Client: A lone cysteine lies among the strands that form the binding site on my target, an Rv3235 family protein. The binder is a nanobody, numbered sequentially rather than by an antibody scheme.

The target is: MSSLPQHAAVSDPLVWGPPGASPDERKLRQLGQALAEVLSGRRPPESVADRLTDRAYRELVRAGRMIETKRPPFVGSPHVKEPKDGAVEMCLLVHCGERSHVLAVRLERRGVQWLCTDFETA

The starting nanobody is: EVQLVESGGGLVQPGGSLTLSCAASGFSFSTYIMAWYRQAPGKKRELVAYITYGGSANYMKSVKGRFTISRDNAKNSVYLQMNSLRAEDTAVYYCAAFKLGEGRRYWGQGTLVTVSS

Computed backbone of the complex, before any changes:
Amino acid sequence: MSSLPQHAAVSDPLVWGPPGASPDERKLRQLGQALAEVLSGRRPPESVADRLTDRAYRELVRAGRMIETKRPPFVGSPHVKEPKDGAVEMCLLVHCGERSHVLAVRLERRGVQWLCTDFETA
Amino acid sequence: EVQLVESGGGLVQPGGSLTLSCAASGFSFSTYIMAWYRQAPGKKRELVAYITYGGSANYMKSVKGRFTISRDNAKNSVYLQMNSLRAEDTAVYYCAAFKLGEGRRYWGQGTLVTVSS
């Protein structure tokens, strides 16, 4: 009981802010951190399922552990771009000790929330 | 056909400088994230730096402050300025390109950088 909820703690949903506002950078970084943890095998993918579209979630599960690391990953500040209204793209550096990876994430507005629709890691 | 062609590698003494170039063709360059990777003998390929299509850059810790990635969208080119080179920077350097929503990353053939006294 307590171990899964403790490991699966997630950030609040990314909801729309005032008209014209971008998603909160802090919440974007928290999502990036959670995704990096899933991709390194340190967080169950189910803990972020409500932050992704069904298609992106299936891809996350299929991806499995794409980031090999002995140390927990941590992410830097995201570089954020809004290619059009209702879409946000971000890139984060994922630090894994001496090695780093890039994580790129696309979010789109779905109802009152921003959901991850695509991701890539390198 | 997508092509990434690196150039500018060579032999340099410790403390020296090199500029690597990567010429890209066959895709809409300005919409891709561009990156430099390196692979030293006996080691896995590792990210050195990336630059977004908007020009924001990040670096691995060991090269920050010494290396600068830049891009010129008019020339479809990405560059890596390497200063204060050290023996541990010796590797084959690869240019890479990727875009969100694509499951494929494109790679160049690599250019060798040797830092030796």
């Amino acid at each position: 009981m307590s171990s899964l909820p403790q490991h699966a703690a997630v950030s609040d949903p990314l909801v729309w802010g005032p008209p014209g506002a971008s998603p909160d950078e802090r919440k974007l970084r928290q999502l990036g951190q959670a995704l990096a943890e899933v991709l390194s095998g340190r967080r169950p993918p189910e803990s972020v399922a409500d932050r992704l579209t069904d298609r992106a979630y299936r891809e996350l599960v299929r991806a499995g552990r794409m980031i090999e690391t002995k140390r927990p990953p941590f992410v830097g500040s995201p570089h954020v771009k809004e290619p059009k209204d209702g879409a946000v793209e971000m890139c984060l550096l994922v630090h894994c000790g001496e090695r780093s990876h890039v994580l790129a994430v696309r979010l789109e507005r779905r109802g009152v929330q921003w959901l991850c629709t695509d991701f890539e890691t390198a | 056909e997508v092509q990434l062609v690196e150039s500018g590698g060579g032999l340099v003494q410790p403390g020296g400088s090199l500029t690597l170039s990567c010429a890209a063709s066959g895709f809409s360059f300005s919409t891709y994230i561009m990156a430099w990777y390196r692979q030293a003998p006996g080691k896995k390929r590792e990210l050195v730096a990336y630059i977004t299509y908007g020009g924001s850059a990040n670096y691995m810790k060991s090269v920050k402050g010494r290396f600068t990635i830049s891009r010129d969208n008019a020339k479809n080119s990405v560059y890596l300025q390497m200063n204060s080179l050290r023996a541990e920077d010796t590797a084959v350097y690869y240019c890479a390109a990727f875009k969100l929503g694509e499951g494929r990353r494109y790679w160049g053939q690599g250019t060798l950088v040797t830092v030796s006294s």

Consultant: All the structures here are computer models, and the binding effects are predicted from them rather than measured. Every substitution is in the binder, and each mutant is built on the running best and compared with it.

Client: Does the Asn58→Asp mutant bind the target more tightly than the starting design?

Consultant: Yes, it is predicted to bind more tightly. In CDR2, asparagine rests against target Leu93. Aspartate keeps that contact and also packs against and hydrogen-bonds to target His79, which binder Tyr50 now reaches too. A carboxylate plausibly suits histidine better than a neutral amide does. Asp58 is carried forward.

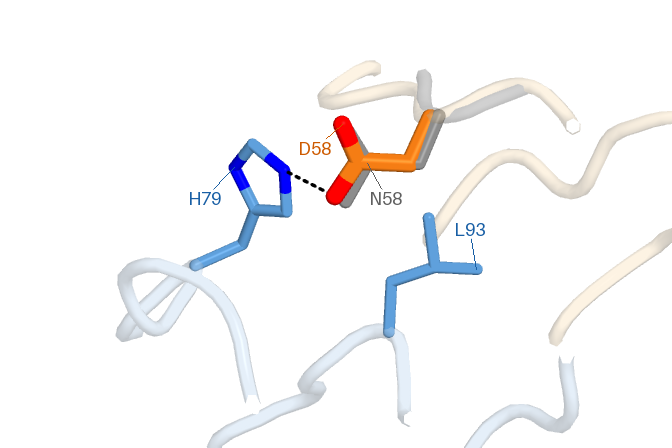
Asn58→Asp beside target His79 and Leu93, with the old side chain gray, the new one orange and target residues blue. Each close-up shows one of several predicted models, with close polar atoms joined by dashes; the text follows the consensus of the predictions, so the two can differ.

Client: True or false: Gly54→Glu with Asp58→Asn would boost affinity.

Consultant: False; predicted affinity drops sharply. In CDR2, Glu54 leans on target Lys81, which glycine only grazes, while binder positions 58 and 50 lose target His79. A new salt bridge from binder Lys44 to target Glu68 apparently cannot compensate. This mutant alone cannot separate the two substitutions, and neither is kept.

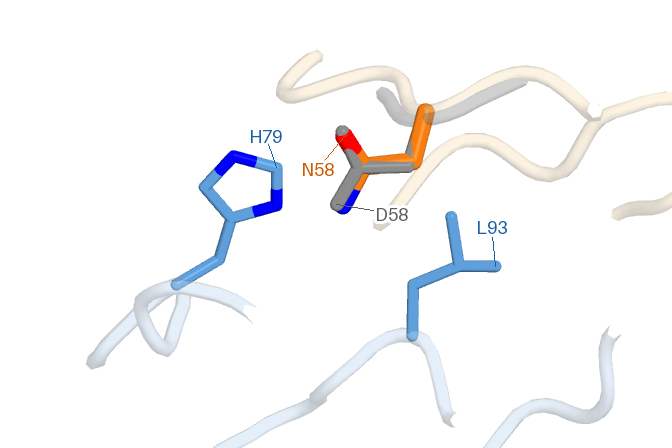
Asp58→Asn beside target His79 and Leu93.

Client: Does Asp58→Ser make the binder stick better?

Consultant: No, it makes modelled binding worse. Serine still hydrogen-bonds to target His79 and touches Leu93, and binder Tyr50 gains target Leu92, but position 58 no longer packs against the histidine. A hydrogen bond alone seems insufficient; aspartate's charge and fit probably matter. Asp58 stays.

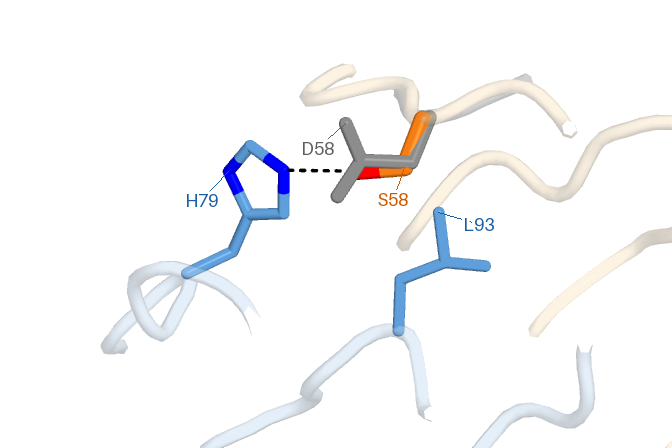
Asp58→Ser with target His79 and Leu93.

Client: Summarise the binding consequence of Thr52→Ser.

Consultant: Greatly reduced binding is predicted. This CDR2 threonine sits against target Cys91, whereas serine hardly reaches it. The missing methyl group probably supplies a snug nonpolar contact with the cysteine, so Thr52 remains.

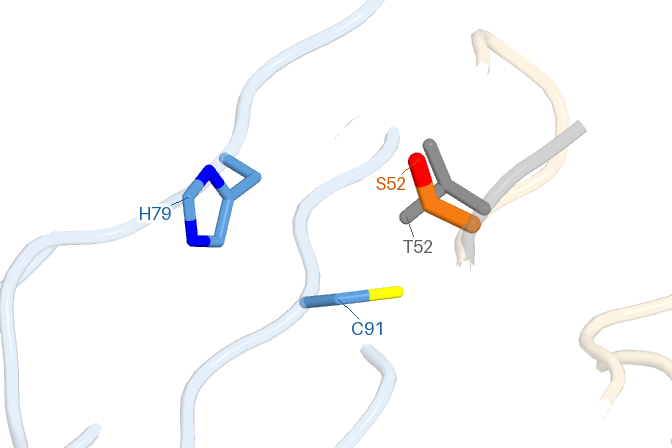
Thr52→Ser near target His79 and Cys91.

Client: Tell me plainly whether Gly54→Glu alone helps or harms.

Consultant: Neither, really, in the prediction. Glutamate turns a glancing contact with target Lys81 into packing without evident benefit, and it is not kept. That points to Asp58→Asn as the likely cause of the earlier double mutant's decline.

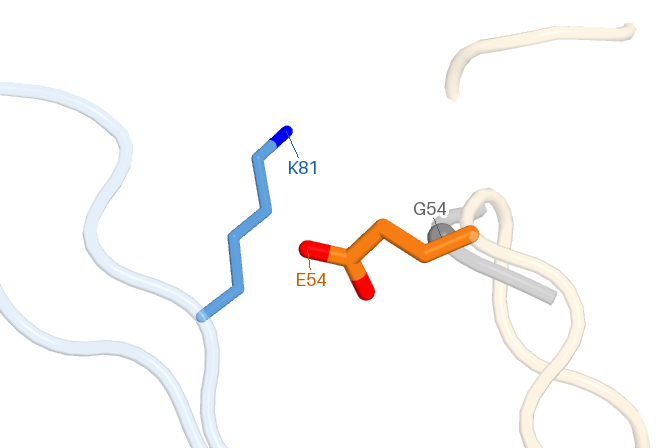
Gly54→Glu beside target Lys81.

Client: How is the thermodynamic favourability of binding affected by Phe98→Gln with Arg105→Lys?

Consultant: It is predicted to fall steeply. In CDR3, Phe98 covers target Val102 and Ala122, while Arg105 forms a salt bridge with target Glu120, hydrogen-bonds to the Thr121 backbone and touches Ala122. The mutant cannot be placed reliably, so its contacts are unknown, and neither substitution can be singled out. Both are dropped.

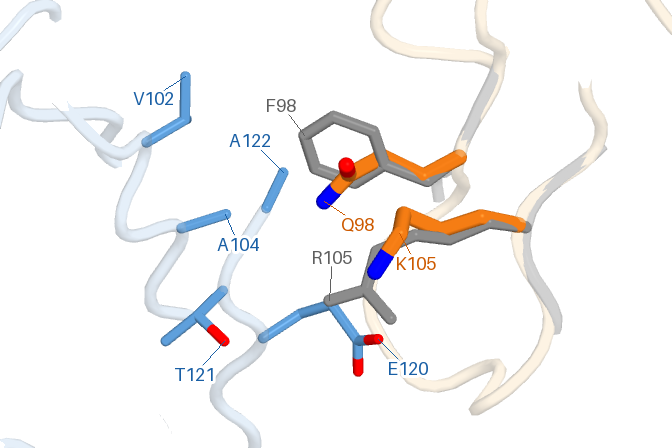
Phe98→Gln and Arg105→Lys with target Val102, Glu120, Thr121 and Ala122.

Client: Does the Tyr53→Pro mutant bind more tightly than the running best?

Consultant: Yes, tighter binding is predicted. The contacts don't explain it: this CDR2 tyrosine lies against target Lys81 and hydrogen-bonds to Glu89, while proline merely brushes Lys81. Proline may steady a useful loop shape, but that is conjecture. Pro53 joins Asp58 in the running best.

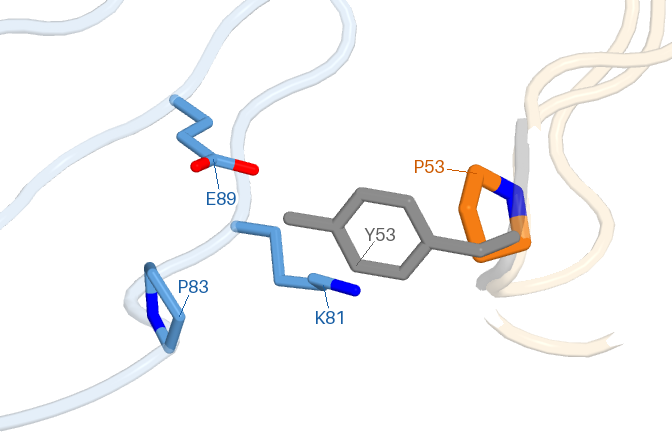
Tyr53→Pro near target Lys81, Pro83 and Glu89.

Client: True or false: Phe29→Ile would boost affinity.

Consultant: False; computed affinity stays about level. Neither side chain at this CDR1 position makes lasting contact with the target, which probably explains the indifference. Phe29 stays.

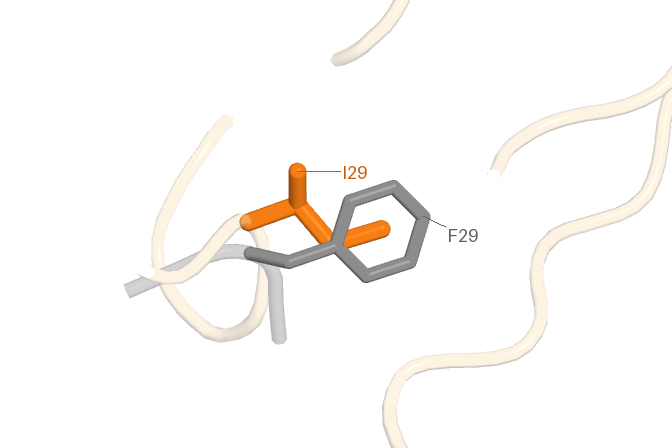
Phe29→Ile, with no target residue close enough to be drawn.

Client: I'd like your view on Ile33→Phe: does it make the binder stick better?

Consultant: No, it makes predicted binding much worse. Isoleucine in CDR1 meets target Cys91. Phenylalanine keeps that contact and adds target Ala104, but binder Leu100 loses contact with target Glu120. The larger ring may crowd the neighbouring CDR3, so added contact need not mean better fit. Ile33 is retained.

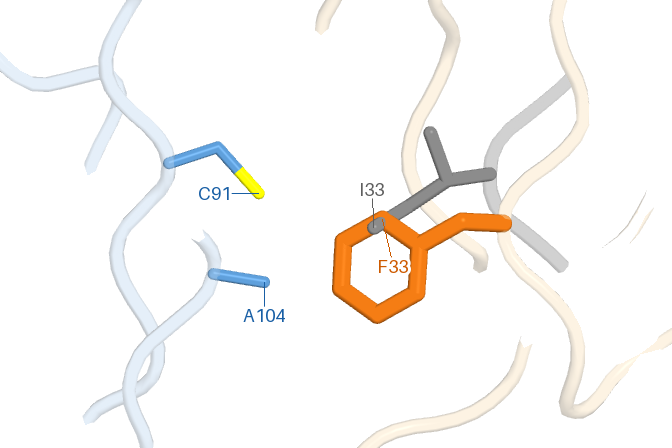
Ile33→Phe beside target Cys91 and Ala104.

Client: Summarise the consequence of Tyr50→Asn with Tyr59→Arg.

Consultant: Sharply reduced binding, as modelled. Both lie in CDR2, where Tyr50 spans target His79, Cys91, Leu93 and Val102, and Tyr59 only skims target Leu93. Losing the broad ring at 50 is a plausible cause, but two residues change and no trustworthy bound arrangement emerges. Neither is kept.

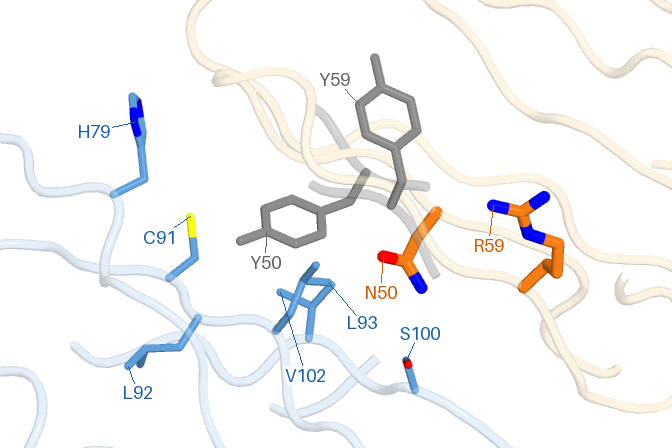
Tyr50→Asn and Tyr59→Arg with target His79, Cys91, Leu93 and Val102.

Client: Plainly, does Phe98→Val help or harm?

Consultant: It harms predicted binding badly. Valine touches target Glu120 but gives up the ring's contacts with Val102 and Ala122. Elsewhere, binder Lys44 meets target Arg99 and binder Arg105 gains a hydrogen bond to target Thr121, without rescuing it. Valine is hydrophobic but probably too short for this patch, so Phe98 stays.

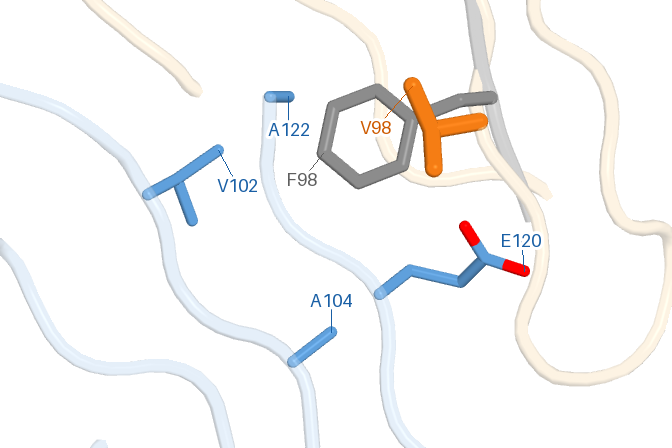
Phe98→Val among target Val102, Ala104, Glu120 and Ala122.

Client: How does Asp58→Tyr affect the favourability of binding?

Consultant: It goes far down in the prediction. Aspartate fits against target His79 and Leu93, hydrogen-bonding to the histidine. A bulky, uncharged ring may not suit that space, though the mutant's placement is too uncertain to tell. Asp58 remains.

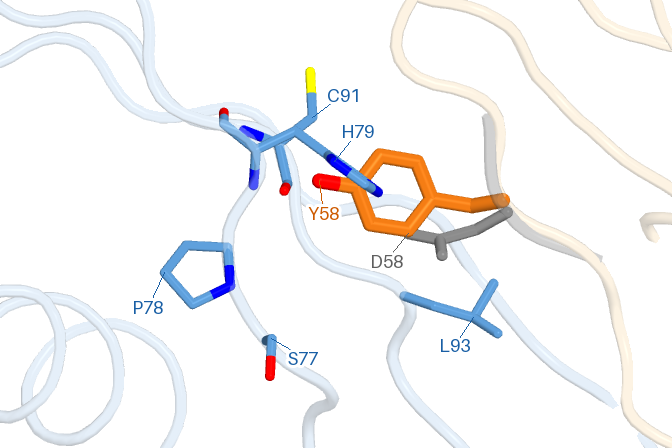
Asp58→Tyr laid onto the earlier design's pose, near target Ser77, Pro78, His79 and Leu93.

Client: Does the Glu102→Ser mutant bind more tightly?

Consultant: No, predicted binding is essentially unchanged. This CDR3 glutamate scarcely meets target Glu120, and serine makes no consistent contact. Any repulsion between the two acids seems unimportant, and the running best stands.

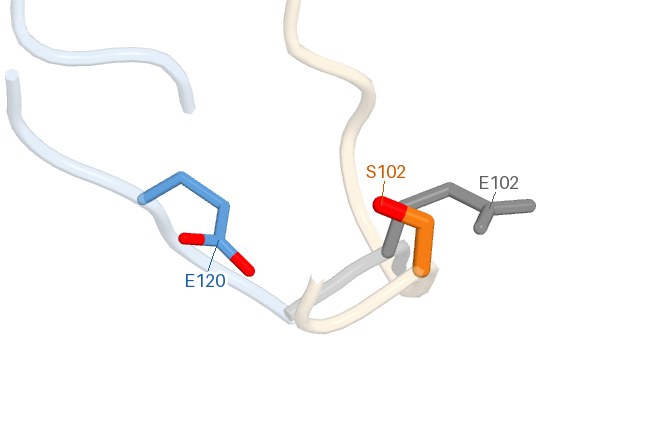
Glu102→Ser near target Glu120.

Client: True or false: Tyr50→Trp with Ala57→Ser would raise affinity.

Consultant: False; expected affinity falls a long way. In CDR2, Tyr50 covers the patch around target Cys91, and the backbone of Ala57 hydrogen-bonds to target His79. Tryptophan might be too large, or serine might disturb the loop; without a dependable model of the complex, the cause stays open. Both are discarded.

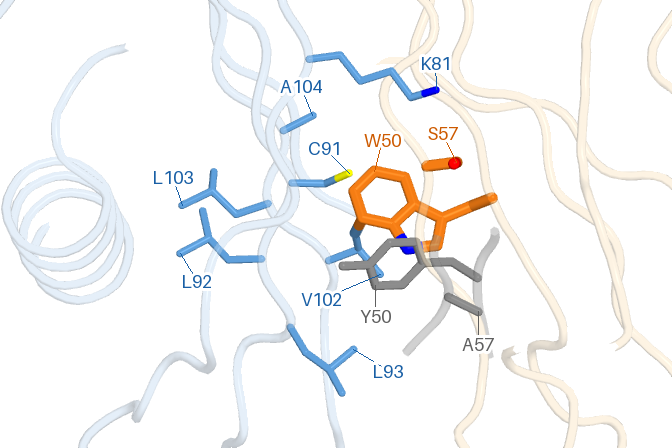
Tyr50→Trp and Ala57→Ser with target Cys91, Leu92, Leu93 and Val102.

Client: Does Lys99→Arg with Arg105→Ile make the binder stick better?

Consultant: Yes, it improves predicted binding. In CDR3, either side chain at 99 only grazes target Glu120. Ile105 keeps the contact with target Ala122 but loses arginine's hydrogen bond to the Thr121 backbone. A nonpolar neighbour may suit that alanine, although these contacts don't clearly explain the gain, and neither substitution earns sole credit. Both enter the running best.

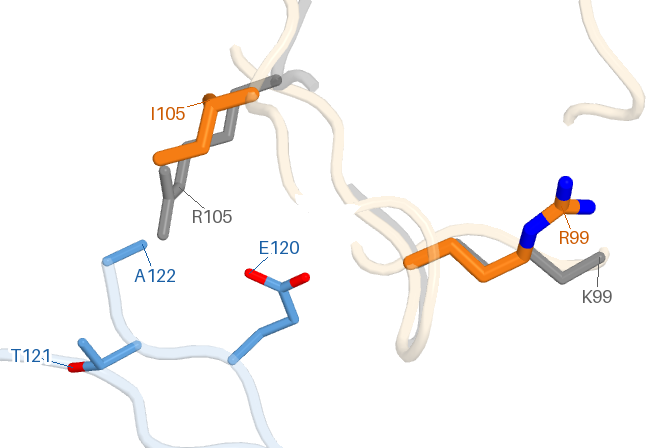
Arg105→Ile and Lys99→Arg beside target Glu120, Thr121 and Ala122.

Client: Summarise what Tyr50→Leu with Leu100→Asn does to binding.

Consultant: Much weaker binding is predicted. Tyr50 now lies across target Cys91, Leu92, Leu93 and Val102, while Leu100 in CDR3 nestles among target Glu89, Ala104, Val105, Arg106, Asp118 and Phe119. Shrinking one and making the other polar could undermine both patches, but the mutant has no reliable pose to confirm that. Neither is kept.

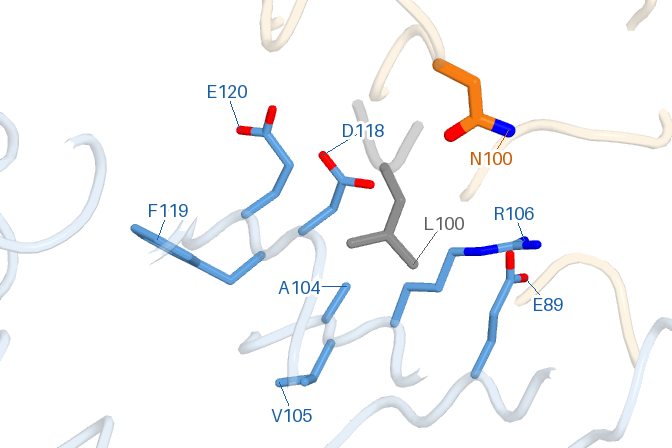
Leu100→Asn laid onto the earlier design's pose, among target Glu89, Ala104, Val105, Arg106, Asp118 and Phe119.

Client: Tell me whether Tyr50→Ile with Arg104→Phe helps or harms.

Consultant: It harms modelled binding severely. Ile50 retains target Leu93 and Val102 but loses Cys91 and Leu92, and binder Thr52 also parts from the cysteine. In CDR3, position 104 gives up only a faint contact with target Glu120. Uncovering the cysteine looks the likelier cause, though it is not isolated. The running best stands.

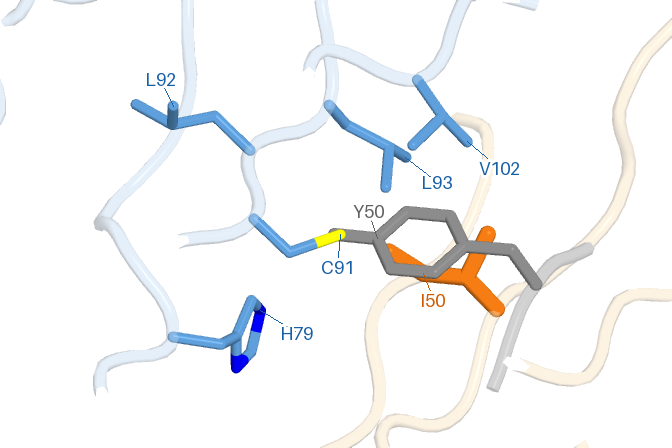
Tyr50→Ile with target Cys91, Leu92, Leu93 and Val102.

Client: How is the favourability of binding affected by Gly101→Gln?

Consultant: It is practically unaffected in the prediction. This CDR3 glycine lies at the fringe of target Asp118 and Glu120. Glutamine settles against Asp118, but that contact appears to add little, and it is not carried forward.

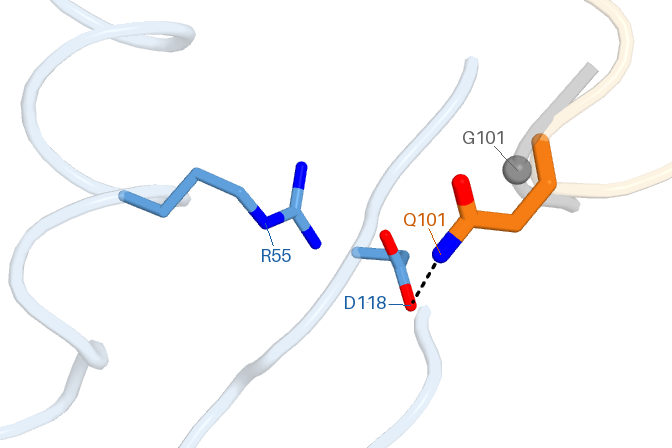
Gly101→Gln near target Arg55 and Asp118.

Client: Which design is best overall?

Consultant: The one carrying Tyr53→Pro, Asn58→Asp, Lys99→Arg and Arg105→Ile. It is predicted to bind far better than the start, with a confidently modelled interface.

Its sequence is: EVQLVESGGGLVQPGGSLTLSCAASGFSFSTYIMAWYRQAPGKKRELVAYITPGGSADYMKSVKGRFTISRDNAKNSVYLQMNSLRAEDTAVYYCAAFRLGEGRIYWGQGTLVTVSS

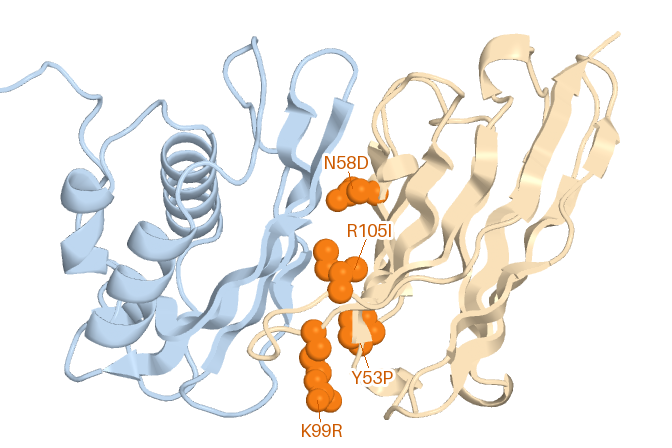
The final complex, with the target pale blue, the binder pale orange and side chains that differ from the start as orange spheres.

Client: What does this target want from a binder?

Consultant: The predictions favour close, largely nonpolar cover over its strands. Binder Ile33, Tyr50 and Thr52 surround target Cys91, binder Phe98 spreads a ring over target Val102 and Ala122, and binder Leu100 fills the patch around target Ala104 and Phe119. The case for Tyr50 and Leu100 rests on contacts and double mutants only.

Among polar contacts, they favour a small acid at 58 facing target His79. The modelled interface also has hydrogen bonds involving backbone atoms, from binder Tyr37, Arg45 and Gly103 to target Ala122, Arg99 and Glu120 respectively. Proline is preferred at 53, as is the pair Arg99 and Ile105, for less certain reasons.

The substitutions at binder positions 29, 54, 101 and 102 make little predicted difference. What the predictions discourage is adding a bulky ring at 33 or 58, removing the charge at 58, trimming Thr52 or Phe98, and probably replacing Tyr50.